Reshaping a minibinder against an ArsR-type domain

A phenylalanine sits on a loop at this binding site, among helices rich in hydrophobic side chains and dotted with charges. It belongs to our target, an HTH arsR-type domain-containing protein from unclassified Candidatus Saccharibacteria.

Target sequence: MTTINCPDKEVFERTRPLFNALGDETRQGILLLLAREVRLSVGDLTHLTKLSRPAVSHHIKILREAELIVEERDGTKRYYHPTFKRYVEPMRELVDQVEQFEQYIDKKQSEEQ

Starting minibinder, 79 residues: EKKKIDEEEEEEAKEFVEEFKKKISQAKSKNQVFLIILKQLLKVLEAAKETKDPEGKRILKIKFIALFYIFNEYFKKNN

Modelled complex:
Amino acid sequence: MTTINCPDKEVFERTRPLFNALGDETRQGILLLLAREVRLSVGDLTHLTKLSRPAVSHHIKILREAELIVEERDGTKRYYHPTFKRYVEPMRELVDQVEQFEQYIDKKQSEEQ
Amino acid sequence: EKKKIDEEEEEEAKEFVEEFKKKISQAKSKNQVFLIILKQLLKVLEAAKETKDPEGKRILKIKFIALFYIFNEYFKKNN
Repeated sequence: MTTINCPDKEVFERTRPLFNALGDETRQGILLLLAREVRLSVGDLTHLTKLSRPAVSHHIKILREAELIVEERDGTKRYYHPTFKRYVEPMRELVDQVEQFEQYIDKKQSEEQ
Repeated sequence: EKKKIDEEEEEEAKEFVEEFKKKISQAKSKNQVFLIILKQLLKVLEAAKETKDPEGKRILKIKFIALFYIFNEYFKKNN
């Protein structure tokens, strides 16, 4: 475990799904629509984004696996709404470790001045 | 009423993005930009967790997603 002089791989691993899922501009757009409209179905998203239904379903699968959206069933329709709850604590840890790393780099540079 | 609220949220998000882009432009390094974005992401997540007003939560979620848009643009073009 380890040296505290660089961020721990496990800390990045806990936030990696967030960054991977939102590294795609289409998925960013889908999440933005969901945040503005409260909840939307795949059909709604297909209409709003002009993407094919298989493409929307693909992006929804990725967002669901990252736990950035929650599925709600209403009769035969499935609706999705956004959530970020999974990432509050992992992000806090990531910020803390990155900040410690920056302080280490600053200290080392001033020692070499 | 809803239309009026949506317009206010859109204006707030636009102001947030513009202010945040100015902060990034003043940063001295890519590492500083990365840390600034991470700190703001966390700040927005924590505010959304603690805010009980549904309208406030929605605005914060929109800001969170906008930060990822800024992050991707900065590191895509500066890589």

That phenylalanine is the target's F84, and the binder meets the site mainly with its second and third helices. Every swap is in the binder, and each variant is compared with the parent sequence, meaning the best design so far. All structures and effects come from comparing computed models, and none is measured.

Problem: Should E to G at position 1 go into the affinity-maturation round?

Solution: Optional; predicted binding seems unaffected. Neither residue keeps in contact with the target from this spot at the binder's tip. The parent sequence stays.

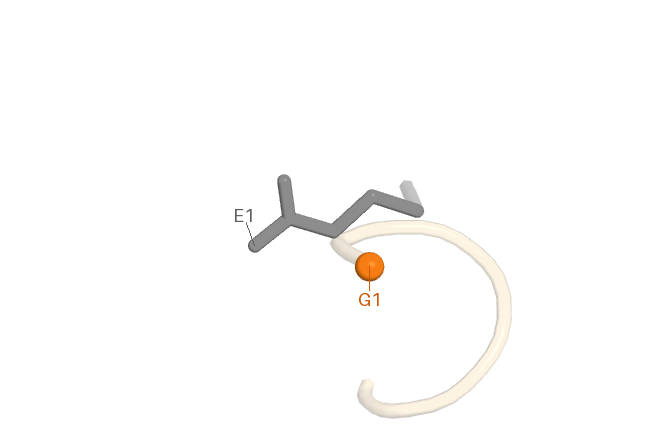
E to G at position 1, with no target residue near enough to draw; close-ups show old side chains in gray, new ones in orange and target residues in blue. Dashes in these pictures mark polar contacts in a single prediction; the text counts only contacts that most of the models share.

Problem: If I introduce I to Y at position 65 and Y to Q at position 69, does predicted binding go down?

Solution: Yes, it drops. In the binder's third helix, I65 nestles against target Q28, L31, L32 and F84, while Y69 only grazes Q28. The variant cannot be placed reliably. A tyrosine may crowd the space at 65, but either swap could be responsible, and neither is kept.

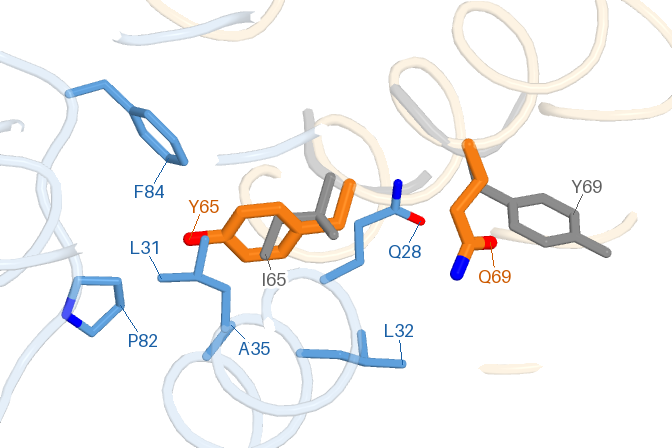
I to Y at position 65 and Y to Q at position 69, with target Q28, L31, L32 and F84.

Problem: Does a variant with D to Q at position 6, K to R at position 61 and F to Y at position 71 outperform the parent sequence?

Solution: Yes, it is predicted to bind better. K61 lies against target F84 and hydrogen-bonds to the backbone of P82; R61 instead rests against A35, P82 and F84, perhaps helped by its broad, flat tip. Position 71 touches target F19 with either ring, position 6 has no lasting contact either way, and binder L41 loosens from target M91. The credit cannot be divided, and all three swaps carry forward.

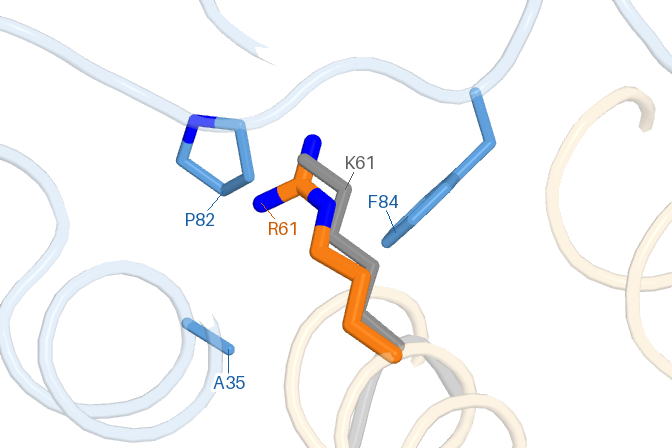
K to R at position 61, with target A35, P82 and F84.

Problem: Should E to A at position 7, I to R at position 65 and F to V at position 68 go into the maturation round?

Solution: No; they seem to undermine predicted binding severely. E7 has no regular partner, but I65 touches target L31 and L32, and F68 covers L18, F19 and L22. The variant's placement is uncertain. Putting a charge among leucines and removing a large ring are both plausible causes.

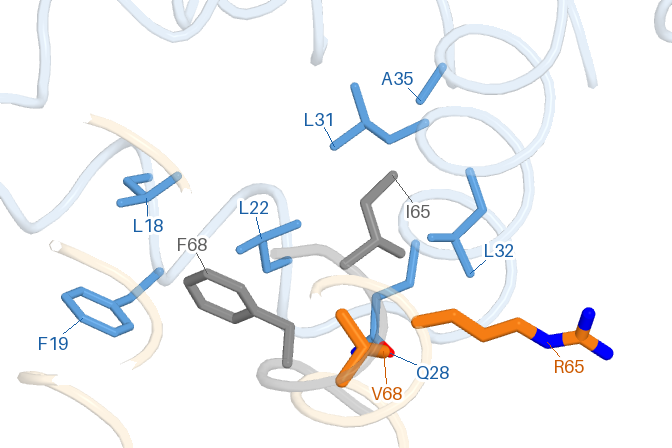
F to V at position 68 and I to R at position 65, with target L18, F19, L22, L31 and L32.

Problem: If I introduce L to K at position 45 and E to S at position 46, does predicted binding go down?

Solution: Yes, it drops steeply, so the parent sequence stands. In the second helix, L45 sits among target F84, Y87, V88 and M91, and E46 forms a salt bridge with R92. No dependable complex emerges, possibly because lysine brings charge into a greasy patch while serine gives up the bridge.

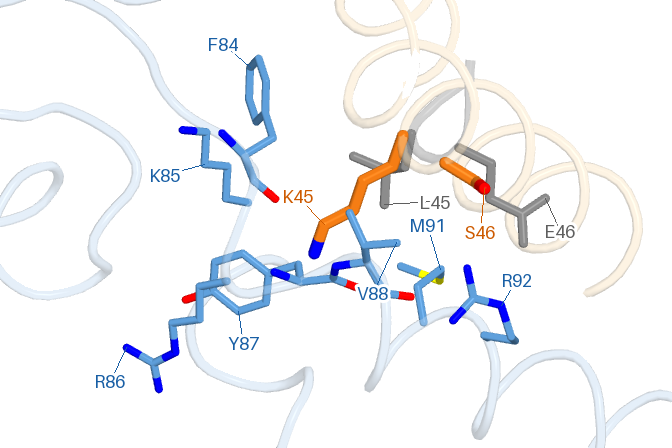
L to K at position 45 and E to S at position 46, laid onto the earlier design's pose, with target F84, Y87, V88, M91 and R92.

Problem: Does a variant with L to W at position 41, R to F at position 58 and F to M at position 64 outperform the parent sequence?

Solution: No, it underperforms badly in the prediction and is set aside. L41 brushes target F19 and M91, R58 lies along A35 and R36, and F64 meets L18 and F84. The new arrangement is unresolved. All three replacements are hydrophobic, which suggests that greasiness without the matching shape is not enough.

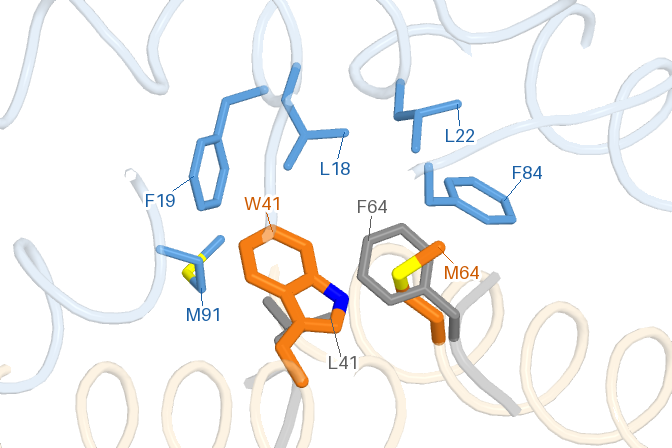
F to M at position 64 and L to W at position 41, laid onto the earlier design's pose, with target L18, F19, F84 and M91.

Problem: Should E to R at position 46 go into the maturation round?

Solution: No; it seems to undermine predicted binding sharply. E46 pairs with target R92, and this swap alone leaves the model unsure where the binder sits. The likely reason is that an attraction becomes a repulsion between two arginines.

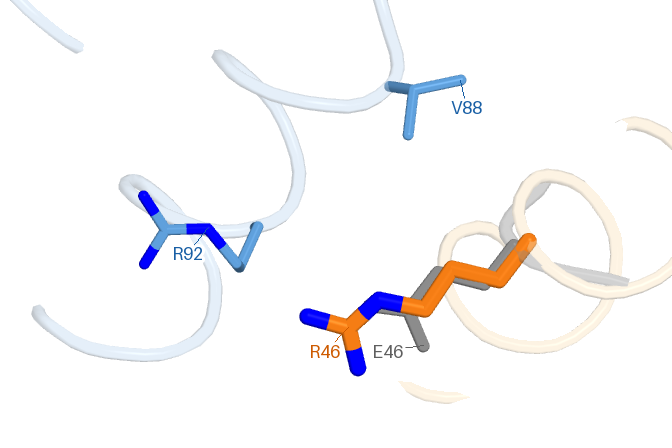
E to R at position 46, with target V88 and R92.

Problem: If I introduce L to N at position 35, I to W at position 65 and Y to N at position 69, does predicted binding go down?

Solution: Yes, it falls a long way, and the swaps are discarded. Binder L35 leans on target V98, E99 and E102, I65 on L31 and L32, and Y69 skims E25 and Q28. The variant finds no convincing fit. Tryptophan may be too bulky at 65, though the other swaps cloud that reading.

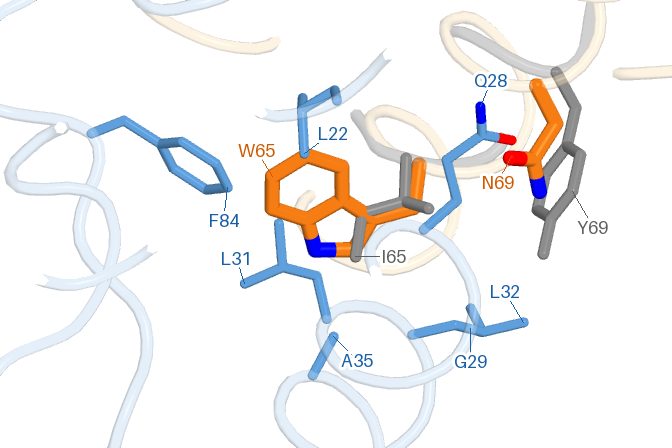
I to W at position 65 and Y to N at position 69, with target Q28, L31 and L32.

Problem: Does a variant with L to F at position 38, L to Y at position 42 and E to D at position 46 outperform the parent sequence?

Solution: No, it is predicted to bind far worse, so nothing changes. L38 contacts target L94 and V98, L42 contacts M91, R92 and V95, and E46 bridges to R92. The new contacts cannot be trusted. Rings may not fit where the leucines do, and aspartate keeps the charge but has less reach.

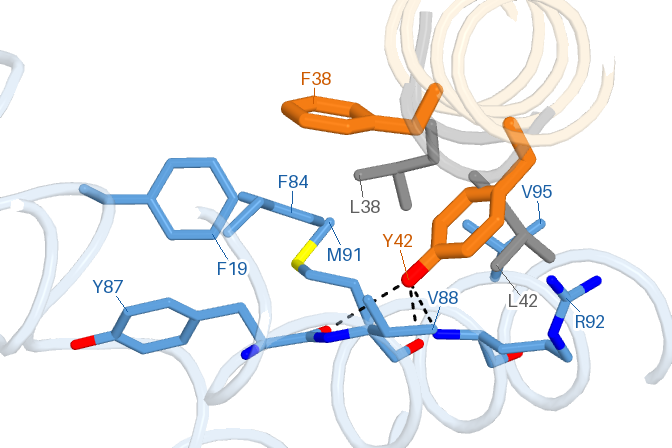
L to Y at position 42 and L to F at position 38, with target F19, M91, R92 and V95.

Problem: Should Y to L at position 69 go into the maturation round?

Solution: No; it seems to undermine predicted binding greatly. Y69 only skims target E25 and Q28, while L69 settles against Q28, so the contacts do not explain the loss. The result also means that the earlier variants changing both 65 and 69 cannot be blamed on 65 alone.

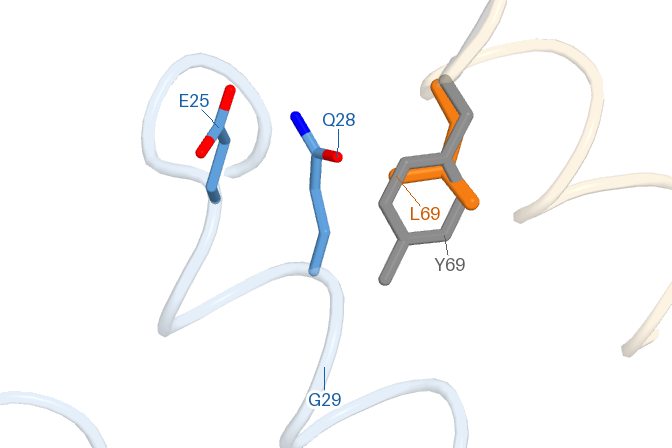
Y to L at position 69, with target E25, Q28 and G29.

Problem: If I introduce L to M at position 38, L to F at position 42 and L to K at position 45, does predicted binding go down?

Solution: Yes, it drops heavily, and the parent sequence remains. These leucines form a stripe along the target from F84 through M91 to V98, and without them the binder has no well-defined position. Both variants with lysine at 45 fare very poorly, consistent with a cost for burying charge, although neither isolates it.

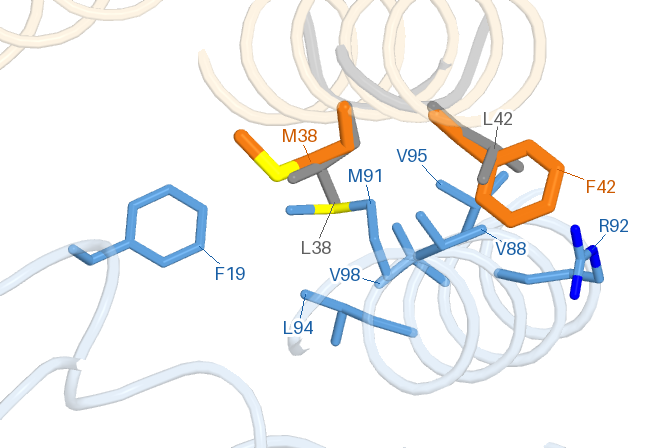
L to M at position 38 and L to F at position 42, laid onto the earlier design's pose, with target M91, L94, V95 and V98.

Problem: Does a variant with I to T at position 65 and F to Y at position 68 outperform the parent sequence?

Solution: No, it underperforms by a wide predicted margin and is dropped. I65 and F68 cover target L18, F19, L22, L31 and L32, and the variant's docking is doubtful. Each swap introduces a hydroxyl, which this oily surface may be unable to satisfy.

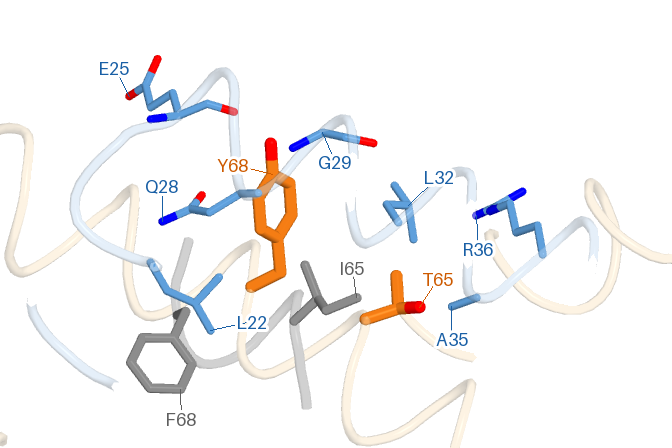
F to Y at position 68 and I to T at position 65, laid onto the earlier design's pose, with target L22, Q28 and L32.

Problem: Should N to R at position 31 go into the maturation round?

Solution: Yes; it seems to boost predicted binding. In the second helix, N31 hardly reaches target E102, whereas R31 lies against it and forms a salt bridge. Binder F34 also picks up target F12. Added length and a complementary charge probably explain the gain, and the swap joins the parent sequence.

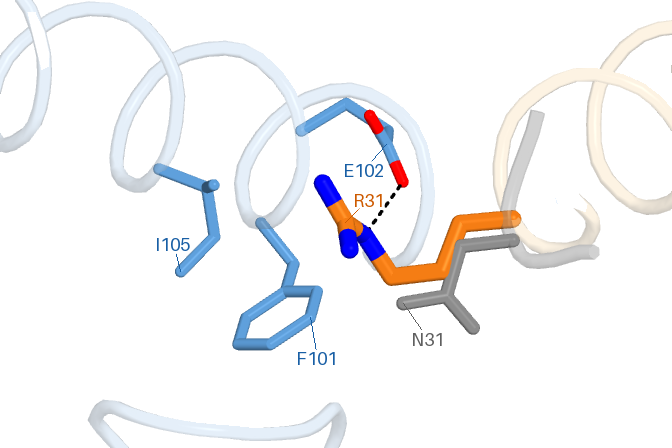
N to R at position 31, with target F101, E102 and I105.

Problem: If I introduce L to M at position 41 and K to E at position 49, does predicted binding go down?

Solution: No, it goes up, and both swaps are kept. L41 touches target M91, and the flexible M41 reaches F19 as well. K49 has no steady partner, while E49 rests against target F84 and V88 and may better suit the positive charge of nearby R92. Binder L45 loses target Y87 and binder R61 loses P82. Either swap could supply the net gain.

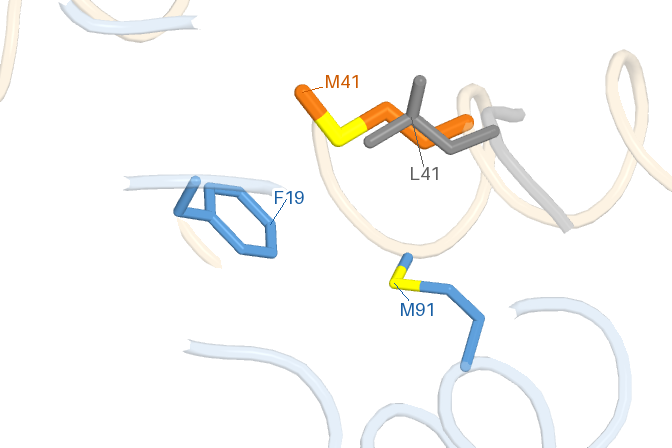
L to M at position 41, with target F19 and M91.

Problem: Does a variant with R to V at position 61 and I to T at position 62 outperform the parent sequence?

Solution: No, it is predicted to underperform and is not kept. V61 retains target F84 and adds A35, but T62 holds only L32, where I62 also reaches R36. Binder Q6, E10 and I65 lose their links to target E37, R36 and F84, respectively. These losses apparently outweigh new contacts from binder E49 to the F84 backbone and from F64 to target L22.

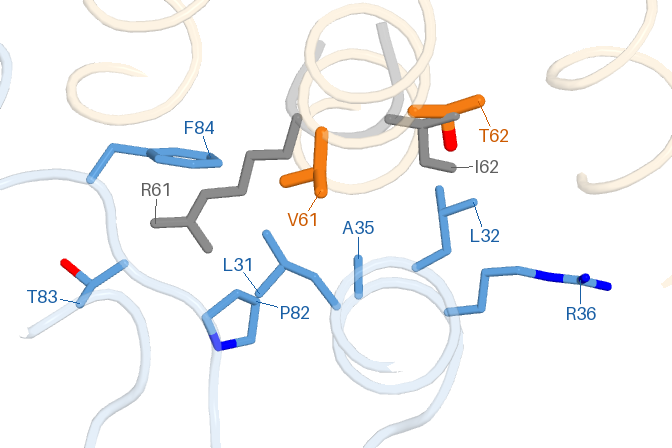
R to V at position 61 and I to T at position 62, with target L32, A35, R36 and F84.

Problem: Should L to H at position 35 and R to E at position 61 go into the maturation round?

Solution: Optional; predicted binding seems unaffected, so the parent sequence stays. H35 touches target V98, E99 and E102 just as leucine does, and E61 still lies against F84, suggesting that charge is not decisive there. Binder N72 gains target G23, while L38 loses V98 and K39 loses its salt bridge to E99.

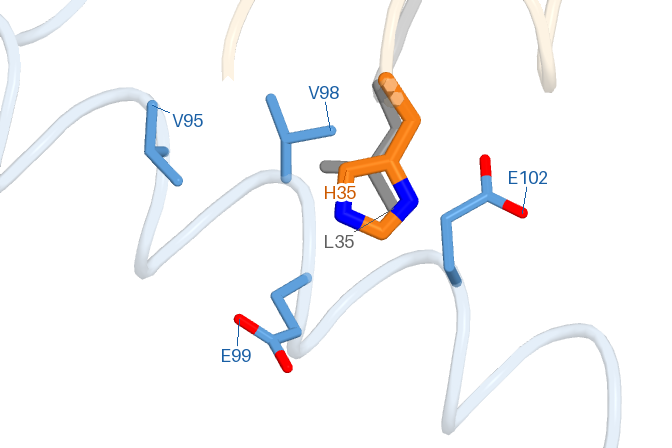
L to H at position 35, with target V98, E99 and E102.

The best design carries Q6, R31, M41, E49, R61 and Y71. It has a confidently modelled interface and is predicted to bind far better than the starting minibinder.

Final sequence: EKKKIQEEEEEEAKEFVEEFKKKISQAKSKRQVFLIILKQMLKVLEAAEETKDPEGKRILRIKFIALFYIYNEYFKKNN

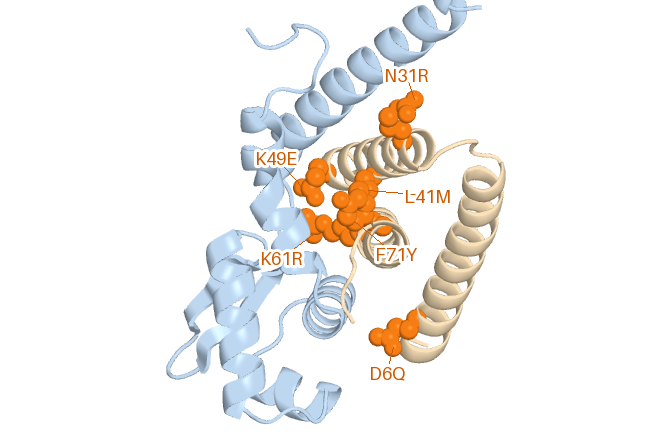
The final complex, with the target in pale blue, the binder in pale orange and side chains that differ from the start as orange spheres.

What does this target want? The predictions favor two closely fitted hydrophobic stripes. On the binder's second helix, leucines at 38, 42 and 45, with F34 and M41, cover target F19 and the stretch from F84 to V98. On the third, I62, F64, I65 and F68 cover target L18, F19, L22, L31, L32 and F84. Variants that bring charges, hydroxyls or bigger rings into these stripes do worse, though always with several swaps at once.

Around the stripes, the predictions favor complementary charges, most clearly arginine at 31 for target E102 and glutamate at 46 for target R92. Positions 35 and 61 appear more tolerant. Avoid a positive charge at 46, and keep the tyrosine at 69, which matters more in the models than its light contacts suggest.